Q: The target is the antitoxin SocA-like Panacea domain-containing protein from Corynebacterium.

Target sequence: MKTFTAREIAEWFVSWAEEMEDADLTPLKLQKLLYYAKGAFLRASGGVPLFSDRMEAWAHGPVVVELYHQLKGCGRNAIDPDTFVSDEFCWDDFRDVEEVLIETWQKYGPYSAWALRNKTHTESPWLKNFNADERAIEISDADLKEYFC

Starting minibinder: DEEEEIEMFLDEFKWLLEALQEEIKKNIGSGALEELKQEFEKLKQDFLEAQKKYGHPAMEEFYNEYFNQ

The two are predicted to dock like this:
């Protein structure tokens, strides 16, 4: 099974949102979709991580840190697929994970970014790791397995 | 580094405020609107507390741009 980066999974969601003509995919919403997709894949695969990129508990929910840095250059509104999605993007690369990604989109895509942020604040991966005084506490694969599996 | 930490904090707050403003816009005329306005005021107070703690000029600029009318 191919190992993905968080960036590759994010490109899938941005491309999928464009295909579905959904103009509502912001950086905050994309971050939450990655969180739920990783949890869903851990469950579906029996513990194989969708990506290994570091995830942290921030004030506004789980954040993939590398993706945050990459999104700073894309602006603050809906993500532009033409600038974010690489020319190398290929749907076939995701064949082993696409069912989980589609299911994640179907389940969580209807929520607003604000609603998803609030939802993550009731879930243990964020709750056990968030500290207002000590930023950047990692949300581990074990934390995600405990909640999603 | 305190400078990078403040930048990340401000980016985080910007994303959150934008998400909340969109939520308010979608809920004009609904029963959820008043609760969302209270959430906005709470975020403003949270920001003011952080501003007291850090005191960085970039935070004053952010406040004037997003909260001060």

A: Every structure and outcome here is a computed prediction, and none comes from a lab measurement.

Q: The first mutant combines E4D and E23D. In the binder's first helix, Glu4 grazes the target's His69, while Glu23 hydrogen-bonds to its Ser112 and rests against Trp114. What happens?

A: It comes out behind the starting design in the prediction and cannot be placed reliably on the target. Aspartate keeps the charge but may be too short to reach Ser112, though either change could be responsible.

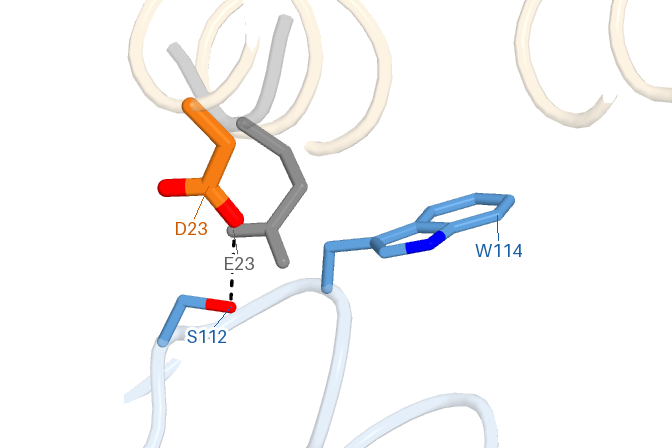
E23D beside the target's Ser112 and Trp114, with the old side chain gray, the new one orange and target residues blue. In every panel, a dashed line is a polar contact in that particular model; the text follows the consensus of the predictions, so the two can differ.

Q: What if E4D is paired with E7K? The binder's Glu7 forms a salt bridge with the target's Lys72.

A: The calculation disfavors the pair, and the binding position becomes uncertain. Lysine facing lysine probably turns attraction into repulsion, but E4D may contribute too.

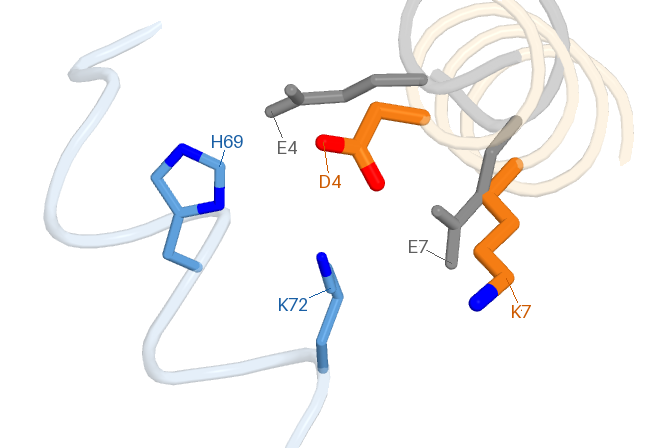
E7K and E4D with the target's His69 and Lys72.

Q: Leu20, in the first helix, lies against the target's Trp114. How does L20N fare?

A: It is predicted to bind more weakly, with no dependable placement. A small polar amide is probably a poorer cover for an aromatic ring than leucine.

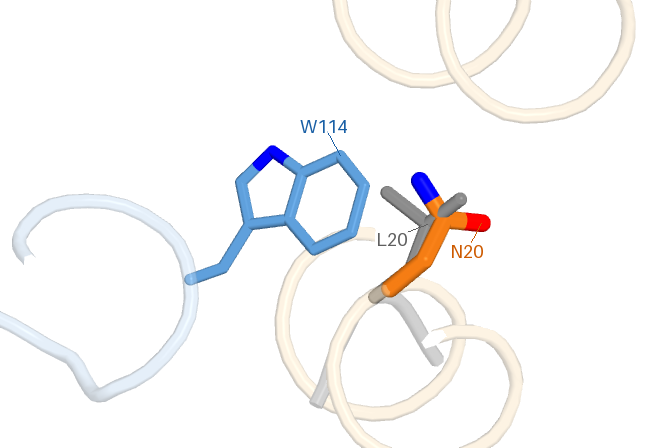
L20N next to the target's Trp114.

Q: Its neighbor Ala19 also touches Trp114. What about A19M?

A: This mutant falls behind in the prediction, and its docking is unclear. There may be too little room for methionine.

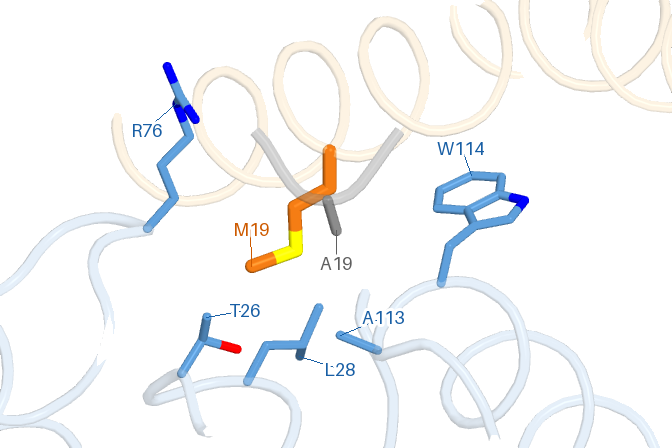
A19M among the target's Thr26, Leu28, Arg76, Ala113 and Trp114.

Q: And F13V? Phe13 is in the same helix but has no lasting contact with the target.

A: The prediction is about the same. Valine makes no lasting contact either, so the interface seems not to need the ring. The starting sequence remains the working design.

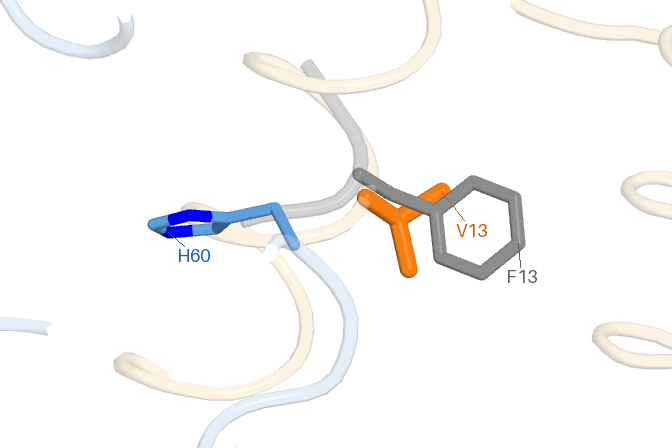
F13V near the target's His60.

Q: In the binder's third helix, Tyr66 hydrogen-bonds to the target's Arg76. What does Y66F do?

A: The calculation has no real preference. Removing the hydroxyl ends the contact, suggesting that this bond contributes little.

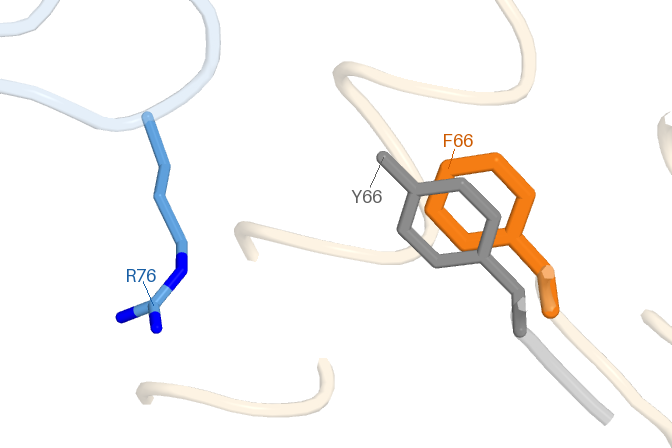
Y66F with the target's Arg76.

Q: Met8, in the first helix, nestles against the target's Trp58 and Tyr68. How does M8L compare?

A: Predicted binding is weaker, and the complex has no trustworthy arrangement. Leucine is also hydrophobic, so its shape may be what suits these rings poorly.

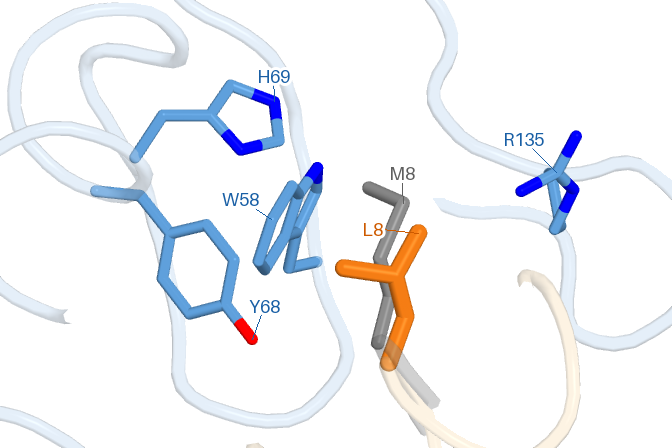
M8L with the target's Trp58, Tyr68, His69 and Arg135.

Q: Next come M8I and D11V together. Met8 meets those two rings, and the binder's Asp11 leans on Tyr68 and hydrogen-bonds to it.

A: This mutant comes out far ahead in the prediction and becomes the working design. Ile8 keeps both aromatic contacts, Val11 touches Tyr68 and Lys72, and the binder's Trp15 now reaches the target's Leu71. The binder's Glu12 loses its contact with Ala59 and its hydrogen bonds to the target's Ala59 and His60 backbone. A more continuous nonpolar surface around Tyr68 may explain the gain, but neither change can be credited alone.

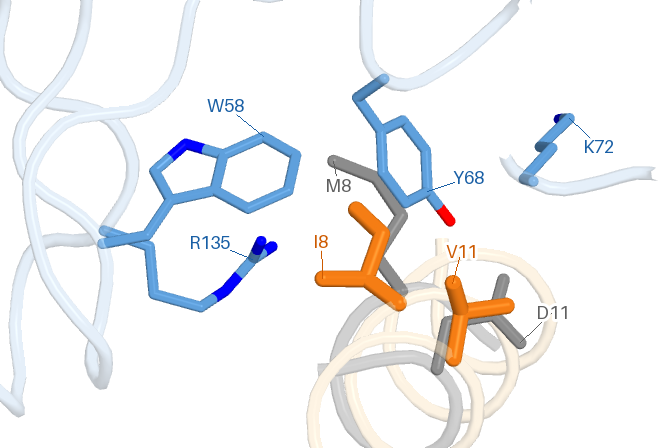
M8I and D11V with the target's Trp58, Tyr68, Lys72 and Arg135.

Q: On that working design, what about E12D with L20N? Glu12 now rests on the target's Trp58 and His60, and Leu20 on Trp114.

A: The pair is strongly disfavored by the calculation, which finds no convincing placement. Shortening one side chain and making the other polar may loosen both patches, though their shares cannot be separated here.

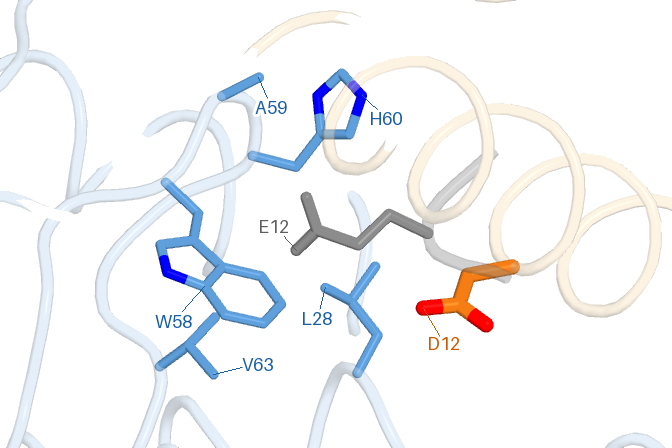
E12D, laid onto the earlier design's pose, with the target's Leu28, Trp58, Ala59, His60 and Val63.

Q: Suppose L20N comes with Q51M instead. Leu20 covers Trp114, while Gln51, in the binder's second helix, has no regular target contact.

A: That is predicted to bind more weakly. Asn20 still touches Trp114, the binder's Leu43 joins it there, and Met51 stays out of the interface. L20N is the likelier cause, since it was also disfavored alone.

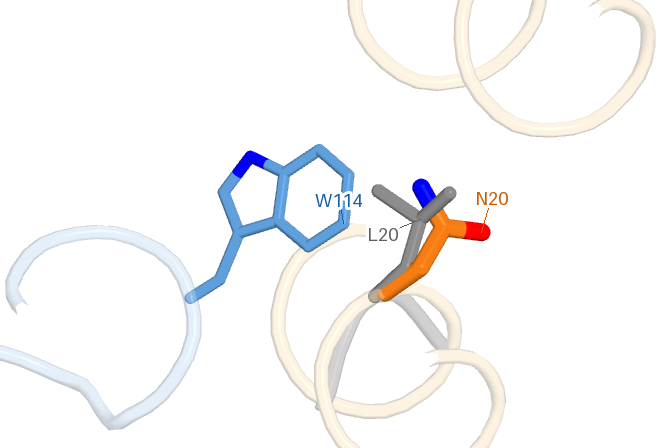
L20N against the target's Trp114.

Q: Glu39, in the second helix, also sits against Trp114. What does E39Q give?

A: It comes out level in the prediction and is not kept. Glutamine, similar in size and still polar, maintains the contact, so the charge appears dispensable.

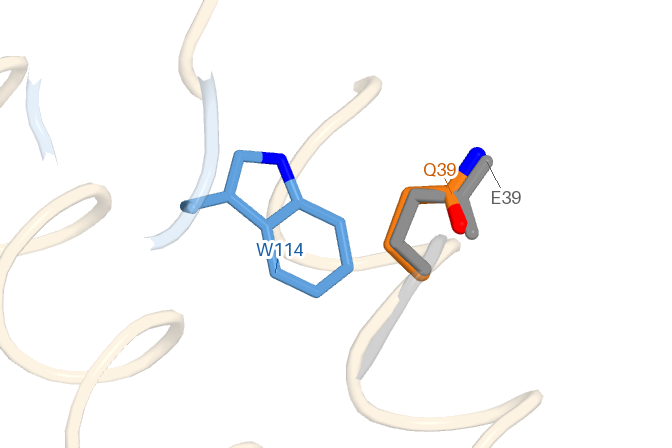
E39Q beside the target's Trp114.

Q: What about E12D alone, where Glu12 touches Trp58 and His60?

A: Predicted binding is much weaker. Asp12 still touches both residues, and the binder's Trp15 adds a contact with the target's Leu28, so the contacts do not explain the drop. With the charge unchanged, glutamate's extra length presumably matters.

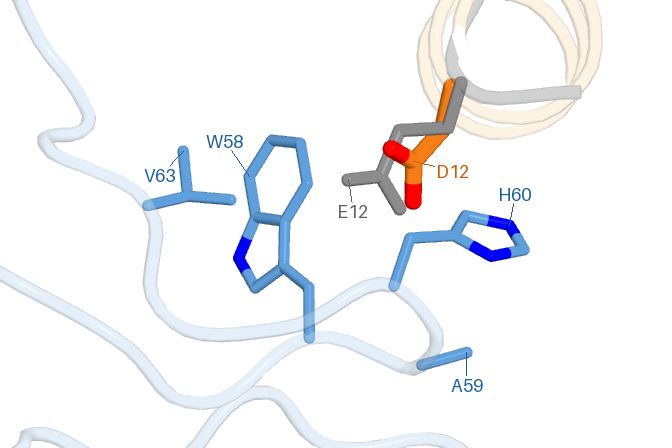
E12D with the target's Trp58, Ala59, His60 and Val63.

Q: Leu16, in the first helix, contacts the target's His60, Trp114 and Arg117. How does L16A do?

A: It is predicted to bind more tightly, and joins M8I and D11V in the working design. Ala16 touches only His60, but Glu12 regains its contact with Ala59 and its hydrogen bonds to the Ala59 and His60 backbone. The smaller side chain may let the helix settle closer to that loop.

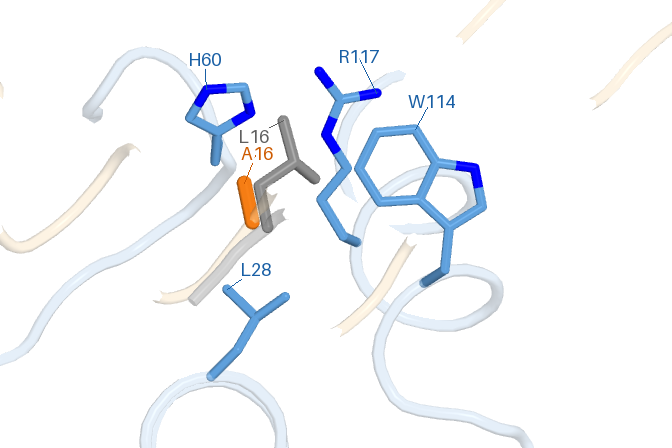
L16A with the target's Leu28, His60, Trp114 and Arg117.

Q: And E4M with E39L? Glu4 brushes His69, while Glu39 now hydrogen-bonds to the target's Trp114 and Asn118 as well as lying against the tryptophan.

A: The calculation disfavors this mutant. Met4 has no persistent contact, and Leu39 only skims Trp114, although Leu43 comes into contact with that ring. Losing the hydrogen bonds at position 39 is a plausible cause, but E4M cannot be excluded.

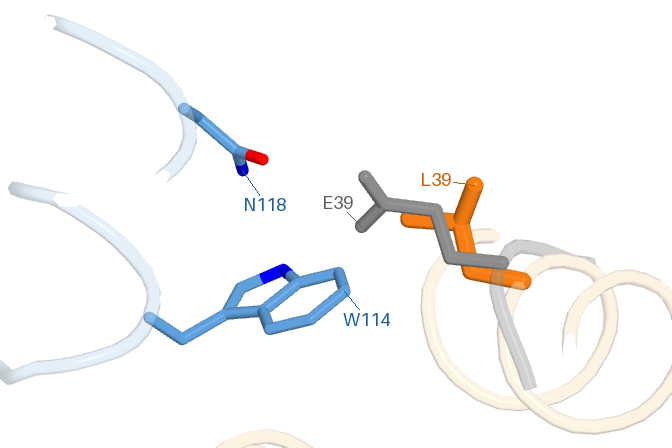
E39L with the target's Trp114 and Asn118.

Q: What does E12R do? Glu12 lies along Trp58, Ala59 and His60, hydrogen-bonding to the backbone of the latter two.

A: The mutant lands far behind in the prediction. Arg12 keeps only the Trp58 contact. The binder's Glu7 also stops resting against Lys72, and its Ala19 leaves Ala113. Arginine is bulkier and cannot accept hydrogen bonds as glutamate does, so it probably misfits the loop and shifts the helix.

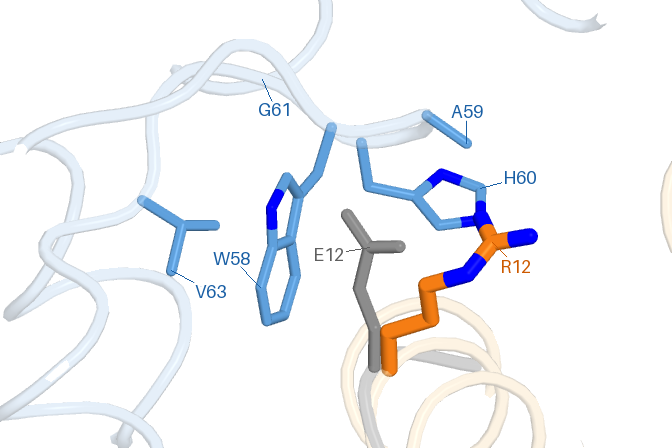
E12R with the target's Trp58, Ala59, His60, Gly61 and Val63.

Q: Glu18, in the first helix, touches the target's Asn77. How does E18Y fare?

A: Predicted binding is essentially unchanged, and the change is not kept. Tyr18 reaches the target's Thr26 and Arg76 as well as Asn77, and the binder's Trp15 and Tyr66 also meet Arg76. Extra contact at this edge seems to add little.

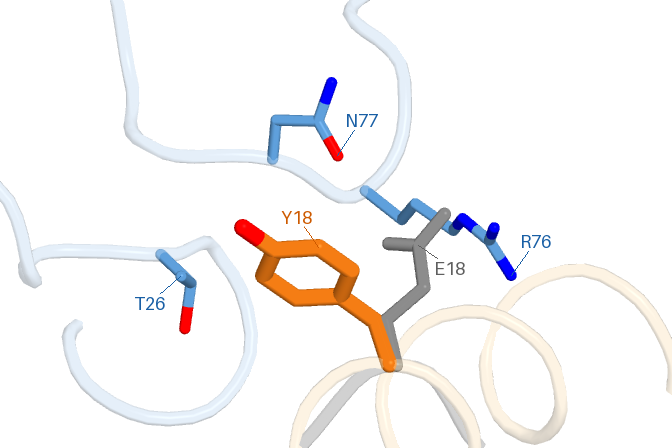
E18Y with the target's Thr26, Arg76 and Asn77.

Q: Which design is best overall?

A: The one carrying M8I, D11V and L16A. It comes out far ahead of the start in the prediction, with a confidently modelled interface.

Final sequence: DEEEEIEIFLVEFKWALEALQEEIKKNIGSGALEELKQEFEKLKQDFLEAQKKYGHPAMEEFYNEYFNQ

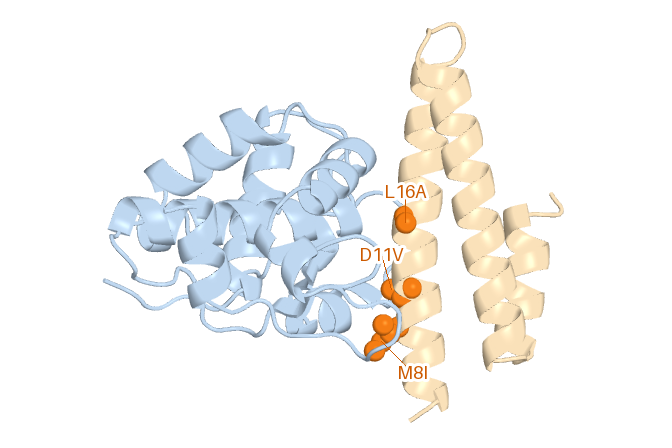
The whole final complex, with the target pale blue, the binder pale orange and side chains that differ from the start as orange spheres.

Q: What does this target want from a binder?

A: The predictions favor one helix carrying most of the interface. Around the target's Trp58 and Tyr68, they prefer the nonpolar pair Ile8 and Val11, with the binder's Trp15 against Pro27, Tyr68 and Leu71. Position 12 is especially sensitive: glutamate is favored for the Ala59–His60 loop, and alanine beats leucine nearby at 16.

At the target's Trp114, the calculation favors a small residue at binder position 19 and a hydrophobic one at 20. Keeping Glu23 for Ser112, Glu7 for Lys72 and a polar residue at 39 also looks preferable, though that evidence comes from paired changes. Positions 13, 18 and 66 tolerate the substitutions tried.

The predictions argue against aspartate or arginine at 12, methionine at 19, asparagine at 20 and leucine at 8, and more tentatively against a positive charge facing Lys72.